Limonene-1,2-epoxide hydrolase posed a problem of mixed chemistry: the site held aromatic and aliphatic side chains alongside charged ones, with polar loops nearby. A nanobody had to cover the greasy surface without stripping water from polar groups and leaving them unpartnered. All structures and binding changes here were computed, not measured.

Target: MTRPVDPDQIVRDFSAAWGRADLDYIMDAFAEDAVYHNMPMQPLEGKVAIRAGIEAFLKQSPGGIDFEIVNQVSAGSLVMNERVDTFENEGSKTAAAVAGFFEIDAEGKIKIWRDYFDMGAFQAS

Starting nanobody: QVQLQESGGGLVQPGGSLRLSCAASGSISIFLALGWYRQPPGKQREWVATISSRGKTNYADSVKGRFAISRDNAKNTVYLQMNDLKPEDTAVYYCNALFRLQLSWGQGTQVTVSS

Modelled complex:
């Protein structure tokens, strides 16, 4: 059964929630067995691990992340985007170019999220 | 992927000192924060100290004034200097590192404070 699931819009709404630092919305968007993977790191498997990472991040960057979607395409359950991710920590802003891959399940939840990026974008100046 | 390895734990008398080290397999300059947690016997893991990428330190109330976190980017190492140790400080100590939304953890080092 297919409900009116719109993967493109789901990812846009999810992205906007990060700008609000809306932890409850962000966590509800993940499937129970979701995998979030920053590709140079180990994947985070399941909502417990994902929540722990988000809480640690928001402690350092309470304003969340501004996901500026430059380009986004979807095909079936898959979404890919090109973003500039900006966050502030201790008065300094970090902006990084990121390519994201998302798989949305039949319930409209994010099952897979992979981010591809240059590690050098995150080095301290 | 970055790996973290703690060392420097051991048995110490109350009032004593230990210095824990956490060696990273890669550059620590990429981490938004580095920190120490501990898990006392039979209890949940609890936060101890954090050092930011710019060197700002924060501590749990239970260790303020006794513990000092520091970092050496050239050696890719984070330290925890623990002074005036108490039996309540007995725990497995873990270092961690935050990159974006992902935490990496070490394997832990045992600290035992006993008379």
């Amino acid at each position: 059964m297919t409900r009116p699931v719109d993967p493109d819009q789901i990812v846009r709404d999810f992205s906007a929630a990060w700008g609000r630092a809306d932890l409850d919305y962000i966590m509800d968007a993940f499937a129970e067995d979701a995998v979030y993977h920053n590709m140079p790191m180990q994947p985070l498997e399941g909502k417990v691990a994902i929540r722990a990472g988000i809480e640690a991040f928001l402690k350092q960057s309470p304003g969340g992340i501004d996901f500026e979607i430059v380009n986004q395409v979807s095909a079936g359950s898959l979404v890919m985007n090109e973003r500039v991710d900006t966050f502030e920590n201790e008065g300094s802003k970090t902006a990084a170019a990121v390519a994201g891959f998302f798989e949305i399940d039949a319930e409209g939840k994010i099952k897979i999220w992979r981010d591809y990026f240059d590690m050098g974008a995150f080095q301290a100046s | 992927q970055v790996q973290l390895q703690e060392s420097g734990g051991g048995l110490v008398q109350p009032g004593g000192s230990l210095r824990l080290s956490c060696a990273a397999s890669g550059s620590i300059s990429i981490f938004l924060a580095l920190g120490w947690y501990r898990q006392p016997p039979g209890k949940q893991r609890e936060w101890v100290a954090t050092i930011s990428s710019r060197g700002k330190t924060n501590y749990a109330d239970s260790v303020k004034g006794r513990f000092a976190i520091s970092r050496d980017n050239a050696k890719n190492t984070v330290y925890l200097q623990m002074n005036d140790l108490k039996p309540e400080d007995t725990a497995v100590y873990y270092c961690n590192a935050l990159f974006r939304l992902q935490l990496s953890w070490g394997q832990g080092t045992q600290v035992t404070v006993s008379s």

Numbering runs sequentially along each chain, with no antibody scheme. Every edit was made to the nanobody, on the best design so far.

## Round 1: R54→I

Benchmarked against the starting design, the CDR2 edit R54→I ranked lower for predicted binding. Arginine had only grazed the target's E90, and the variant could not be placed reliably. Isoleucine may have been too greasy for this polar edge.

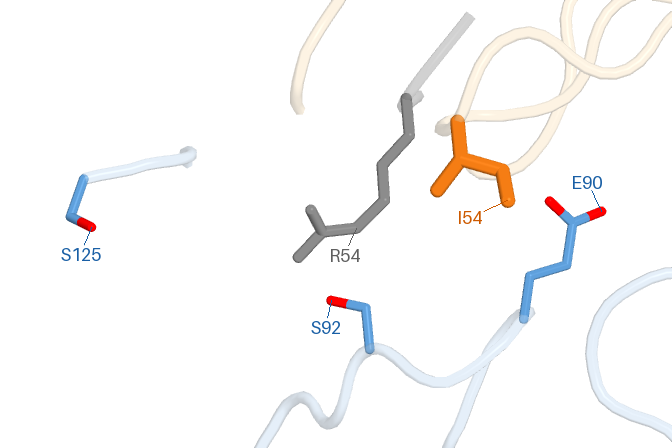
R54→I near the target's E90, S92 and S125, with the old side chain gray, the new one orange and target residues blue. Dashes in these pictures mark polar contacts in a single prediction; the text follows the consensus of the predictions, so the two can differ.

## Round 2: L98→Y

With L98→Y in CDR3, the binder was predicted to hold the target less firmly. Leucine had rested against the target's helical A56. No dependable complex emerged with tyrosine, so crowding by the ring is only a guess.

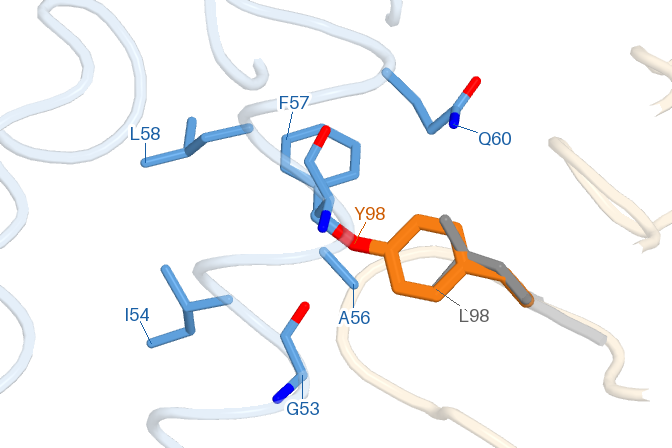
L98→Y beside the target's A56, F57 and Q60.

## Round 3: A33→K

A33→K in CDR1 gave a predicted loss of affinity. Alanine's methyl had sat against the target's Q60. A long, charged lysine perhaps lacked room, though the model settled on no clear arrangement.

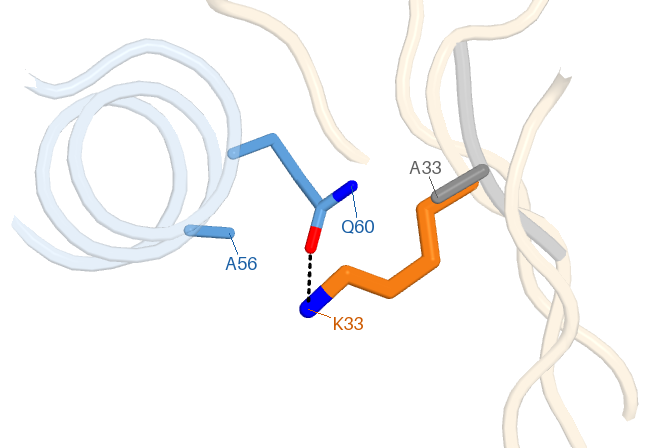
A33→K beside the target's A56 and Q60.

## Round 4: T57→L, L101→I, L103→E

Computed binding after T57→L in CDR2 plus L101→I and L103→E in CDR3 was weaker. The binder's T57 had made no lasting contact, L101 had met the target's W18, Y36, I54 and F57, and L103 its A56. Putting charge against alanine looked unfavorable, but the variant's placement was uncertain and no edit was isolated.

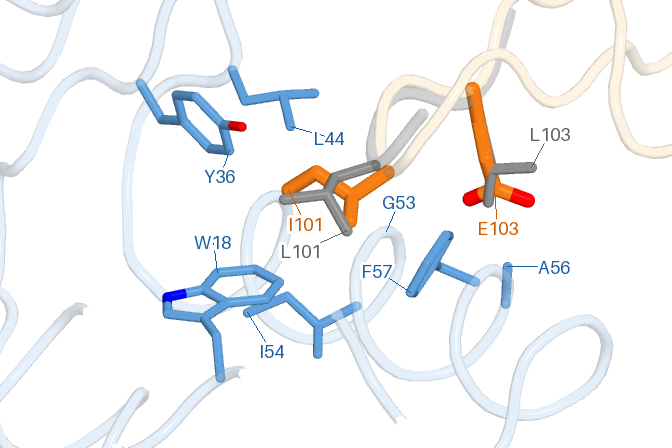
L101→I and L103→E near the target's W18, Y36, A56 and F57.

## Round 5: L101→V

Binding-wise, the L101→V variant was predicted to be improved, and it became the best design so far. Valine kept leucine's four hydrophobic partners and added the target's G53, suggesting that a shorter side chain sat more snugly against that helix. The gain came despite lost hydrogen bonds from the binder's Q1 and R100 to the target's Q42 and N38, respectively.

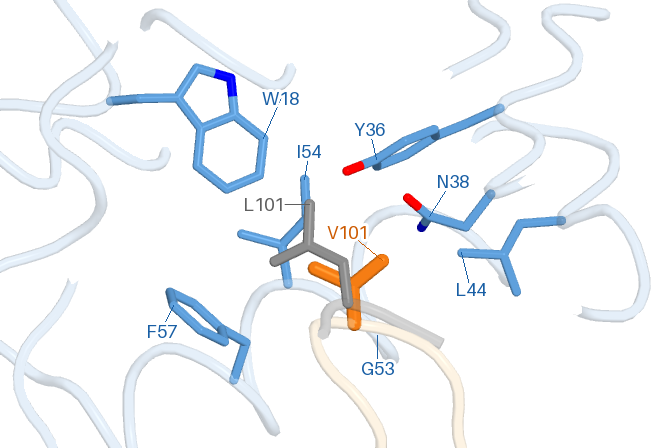
L101→V among the target's W18, Y36, G53, I54 and F57.

## Round 6: L98→M, R100→I, Q102→Y

Against the best design so far, the CDR3 combination L98→M, R100→I and Q102→Y ranked far lower for predicted binding. Methionine kept leucine's contacts, and tyrosine added hydrogen bonds to the target's backbone. Isoleucine met the target's F57 and F122 but gave up arginine's salt bridges to D85 and D115. Leaving those acids beside a small hydrocarbon may have hurt, though the edits could not be separated.

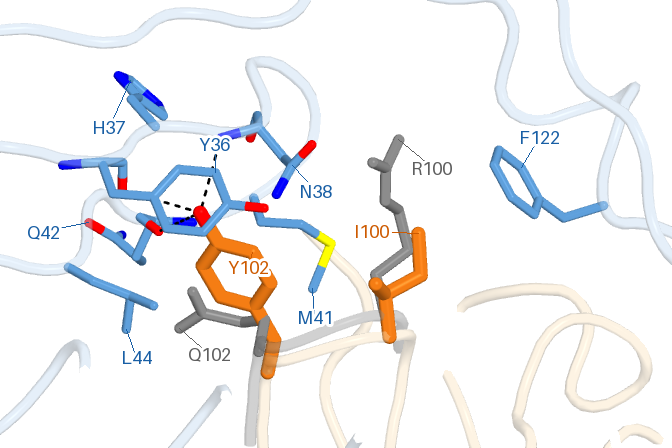
R100→I and Q102→Y near the target's N38, M41, Q42 and F122.

## Round 7: R54→L, F99→G, R100→Y

With R54→L in CDR2 plus F99→G and R100→Y in CDR3, the modelled binder held the target far less firmly. Glycine surrendered nearly all of phenylalanine's contact with the target's M41, F117, M119 and F122. Tyrosine traded the salt bridges for aromatic contacts and hydrogen bonds, while leucine left the target's E90. The emptied hydrophobic patch was a plausible, unproven cause.

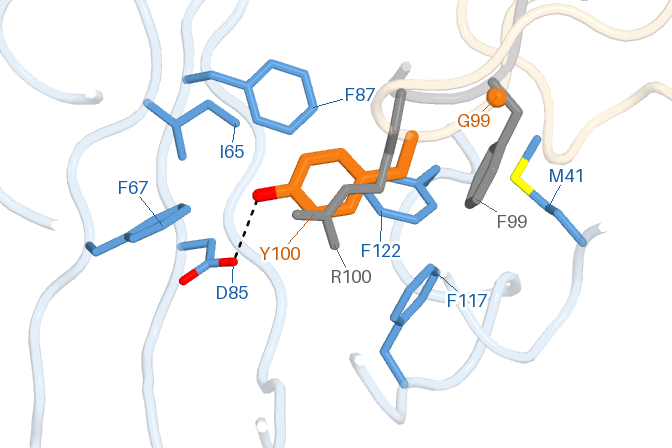
F99→G and R100→Y near the target's M41, D85, F117 and F122.

## Round 8: S52→G

S52→G in CDR2 brought a predicted affinity gain and was carried forward. Serine's hydrogen bond to the target's E90 disappeared, but the backbone of the binder's S53 bonded to E90 instead, and R100 regained its bond to the target's N38. Glycine probably let the loop settle into a better fit.

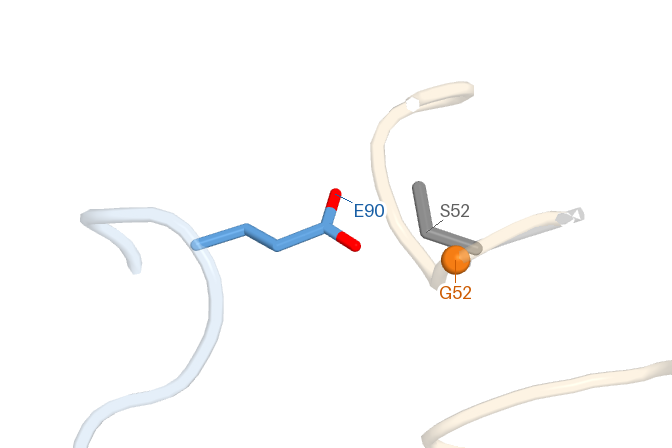
S52→G beside the target's E90.

## Round 9: R100→Y

Predicted binding after R100→Y alone was about the same, so arginine stayed. Arginine had bridged the target's D85 and D115 and bonded to N38, at the price of lying near positive R83. Tyrosine instead touched the target's N38, F57, I65, F87 and F122. Aromatic burial apparently compensated for the lost charge pairing, which also pointed suspicion in round 7 toward the other edits.

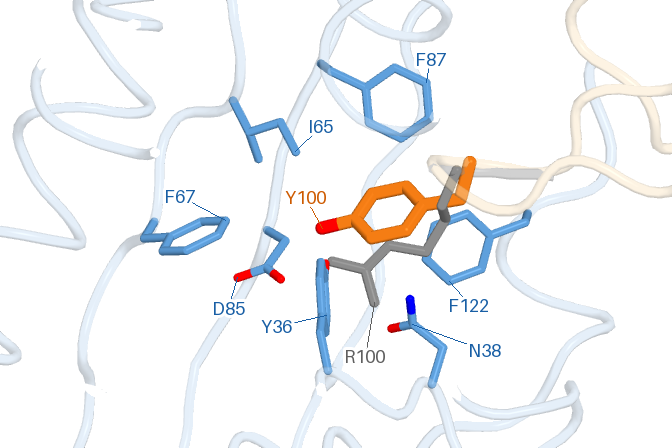
R100→Y among the target's N38, I65, D85, F87 and F122.

## Round 10: G55→L

Binding-wise, the CDR2 variant G55→L was essentially unchanged in the prediction and was not kept. Both residues merely brushed the target's E90, so the added hydrocarbon seemingly found nothing to bury against.

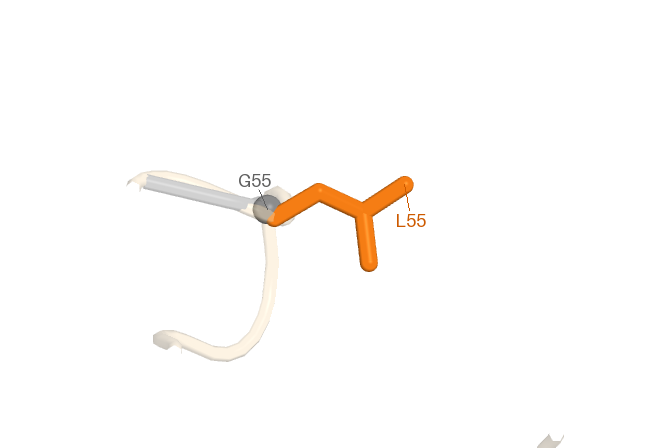
G55→L, with no target residue close enough to draw.

## Round 11: L32→Y, A33→T, Q102→Y

Compared with the best design so far, L32→Y and A33→T in CDR1 with Q102→Y in CDR3 ranked far lower for computed binding. The nanobody shifted on the target. Leucine had nestled among the target's F57, Q60, F87 and N89, whereas its replacement reached only M41. Threonine lost the target's Q60, and CDR2 lost contacts too, although Y102 kept glutamine's partners. Extra bulk in CDR1 may have forced the move.

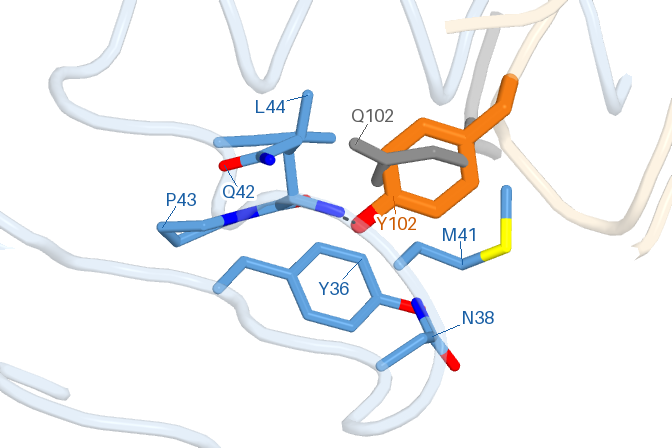
Q102→Y beside the target's N38, M41, Q42 and L44.

## Round 12: S53→Y

With S53→Y in CDR2, the binder was expected to grip the target less firmly. Tyrosine reached the target's S92 and A124 but lost serine's hydrogen bond to N89, and the binder's R100 lost its bond to the target's N38. The new surface contact apparently did not repay those bonds.

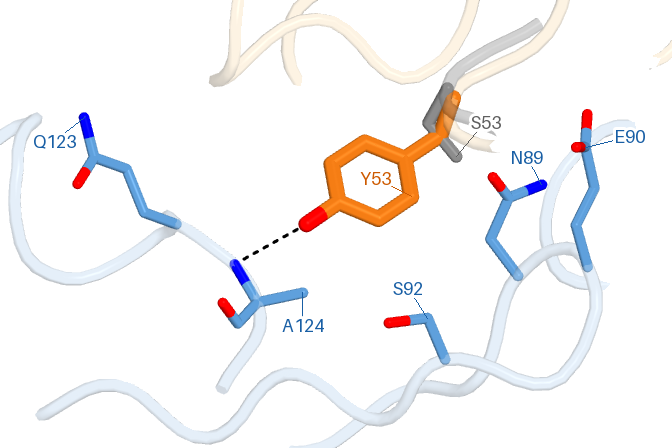
S53→Y near the target's N89, E90, S92 and A124.

## Round 13: I30→Y, G55→A, L98→P

Together, I30→Y in CDR1, G55→A in CDR2 and L98→P in CDR3 gave a large predicted affinity loss. Isoleucine had touched the target's M119, F122 and Q123, and leucine its A56 and Q60, while glycine had hardly engaged. Proline could have distorted CDR3, but without a trustworthy complex the cause stayed open.

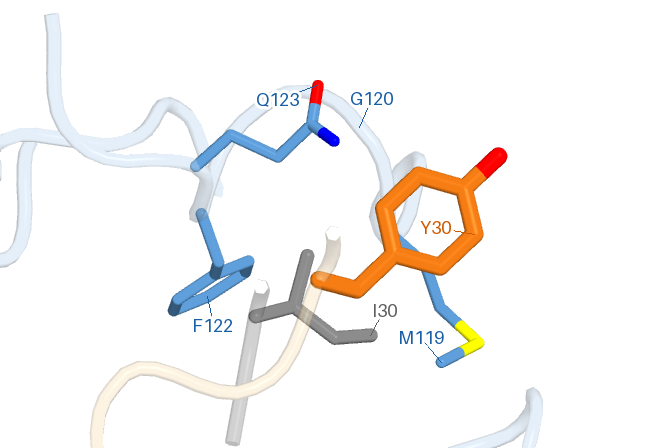
I30→Y near the target's M119, F122 and Q123.

## Round 14: L32→F, R54→D, F99→L

Modelled binding after L32→F, R54→D and F99→L, one edit per CDR, was far weaker. These reshaped two well-buried hydrophobic side chains and put an acid where arginine had lain against the target's acidic E90. Any could have hurt, and no reliable binding geometry emerged to distinguish them.

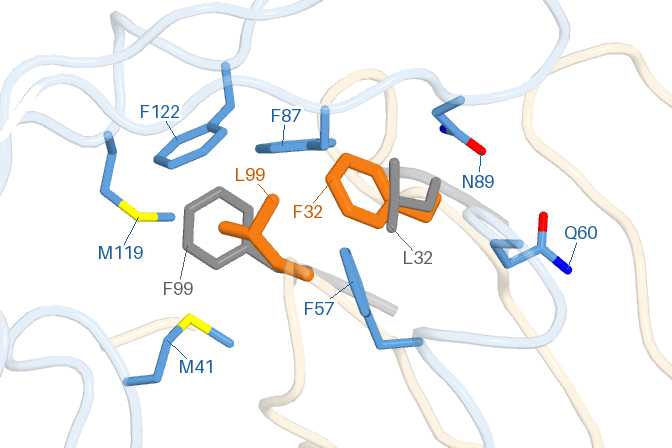
L32→F and F99→L near the target's M41, F57, F87 and F122.

## Round 15: R54→K

Binding-wise, R54→K was predicted to change little, and arginine was retained. Lysine preserved both the side-chain contact and the backbone hydrogen bond with the target's E90, suggesting that arginine's guanidinium offered nothing special.

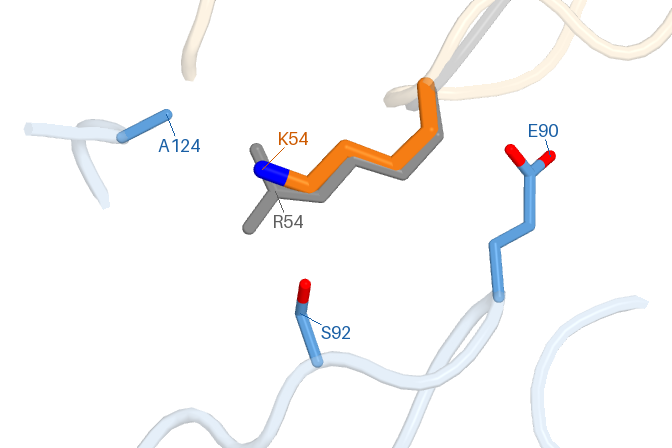
R54→K near the target's E90, S92 and A124.

## Round 16: R54→H, L103→I, S104→L

Benchmarked against the best design so far, R54→H in CDR2 with L103→I and S104→L in CDR3 ranked higher for predicted binding, and all three were kept. Histidine held on to the target's E90 and added hydrogen bonds to S92 and the backbone of S125. Isoleucine still met the target's A56, and leucine covered M41, which serine had only skimmed. Both the polar and the greasy additions suited their surroundings, so credit could not be assigned.

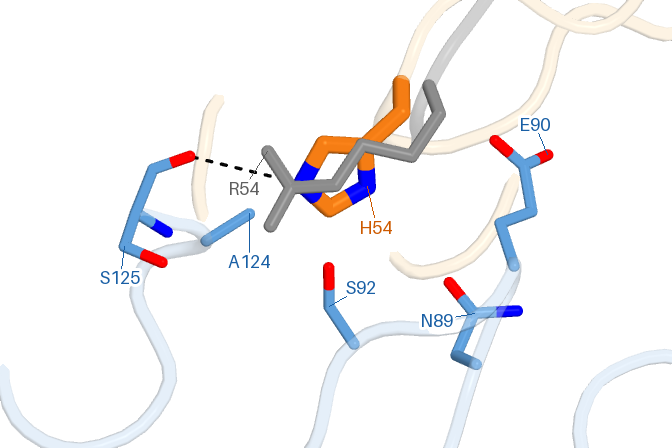
R54→H near the target's E90, S92 and S125.

## Round 17: S29→T, S53→D, Q102→N

With S29→T in CDR1, S53→D in CDR2 and Q102→N in CDR3, the binder was predicted to hold the target more firmly, and the set was adopted. Threonine kept the backbone bond to the target's A124. Aspartate retained the hydrogen bond to the target's N89 and leaned against N89 and A124, despite the like charge of nearby E90. Asparagine gave up the target's L44 but added a bond to N38. The binder's L32, H54 and K56 also gained contacts, so the benefit may have been shared.

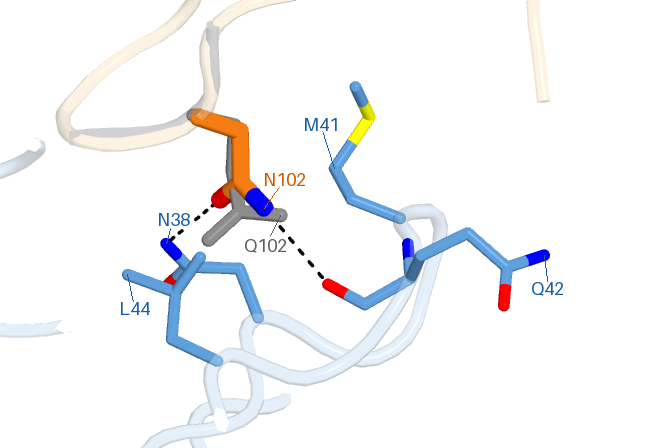
Q102→N beside the target's N38, M41, Q42 and L44.

## Round 18: I30→Q

I30→Q in CDR1 produced a predicted affinity loss and was dropped. Isoleucine had lain against the target's Q123, whereas glutamine moved to M119 and F122. Burying an amide against those nonpolar side chains may have cost more than it returned.

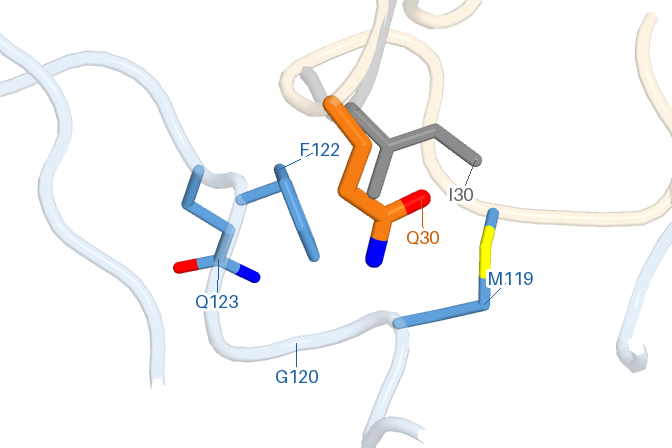
I30→Q near the target's M119, F122 and Q123.

## What the predictions favored

The best design overall came from round 17 and ranked far above the start for predicted binding, with a confidently modelled interface. It carried S29→T, S52→G, S53→D, R54→H, L101→V, Q102→N, L103→I and S104→L.

Final nanobody: QVQLQESGGGLVQPGGSLRLSCAASGSITIFLALGWYRQPPGKQREWVATIGDHGKTNYADSVKGRFAISRDNAKNTVYLQMNDLKPEDTAVYYCNALFRVNILWGQGTQVTVSS

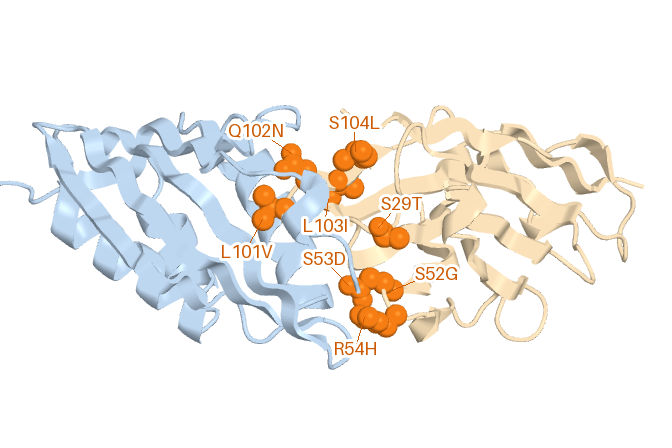
The final complex, with the target pale blue, the binder pale orange and side chains that differ from the start as orange spheres.

The predictions favored closely fitted hydrophobic side chains in the binder: valine at 101 against the target's Y36, I54 and F57, phenylalanine at 99 against its M41, F117, M119 and F122, and aliphatic residues at 30, 32 and 98. Binder position 100 accepted either arginine, pairing with the target's D85 and D115, or tyrosine, meeting the neighboring aromatics.

At the polar edge, they favored glycine at binder position 52, a small hydrogen-bonding residue at 53 for the target's N89, and histidine or a basic residue at 54 beside its E90. An amide at binder position 102 suited the target's N38 and Q42. The support for D53, H54, N102, F99 and L32 came only from combined edits.

The single edits argued against tyrosine at binder positions 53 and 98, lysine at 33, isoleucine at 54 and glutamine at 30. Touching more of the target was no guarantee of better predicted binding, and both gains from single edits came from making a side chain smaller.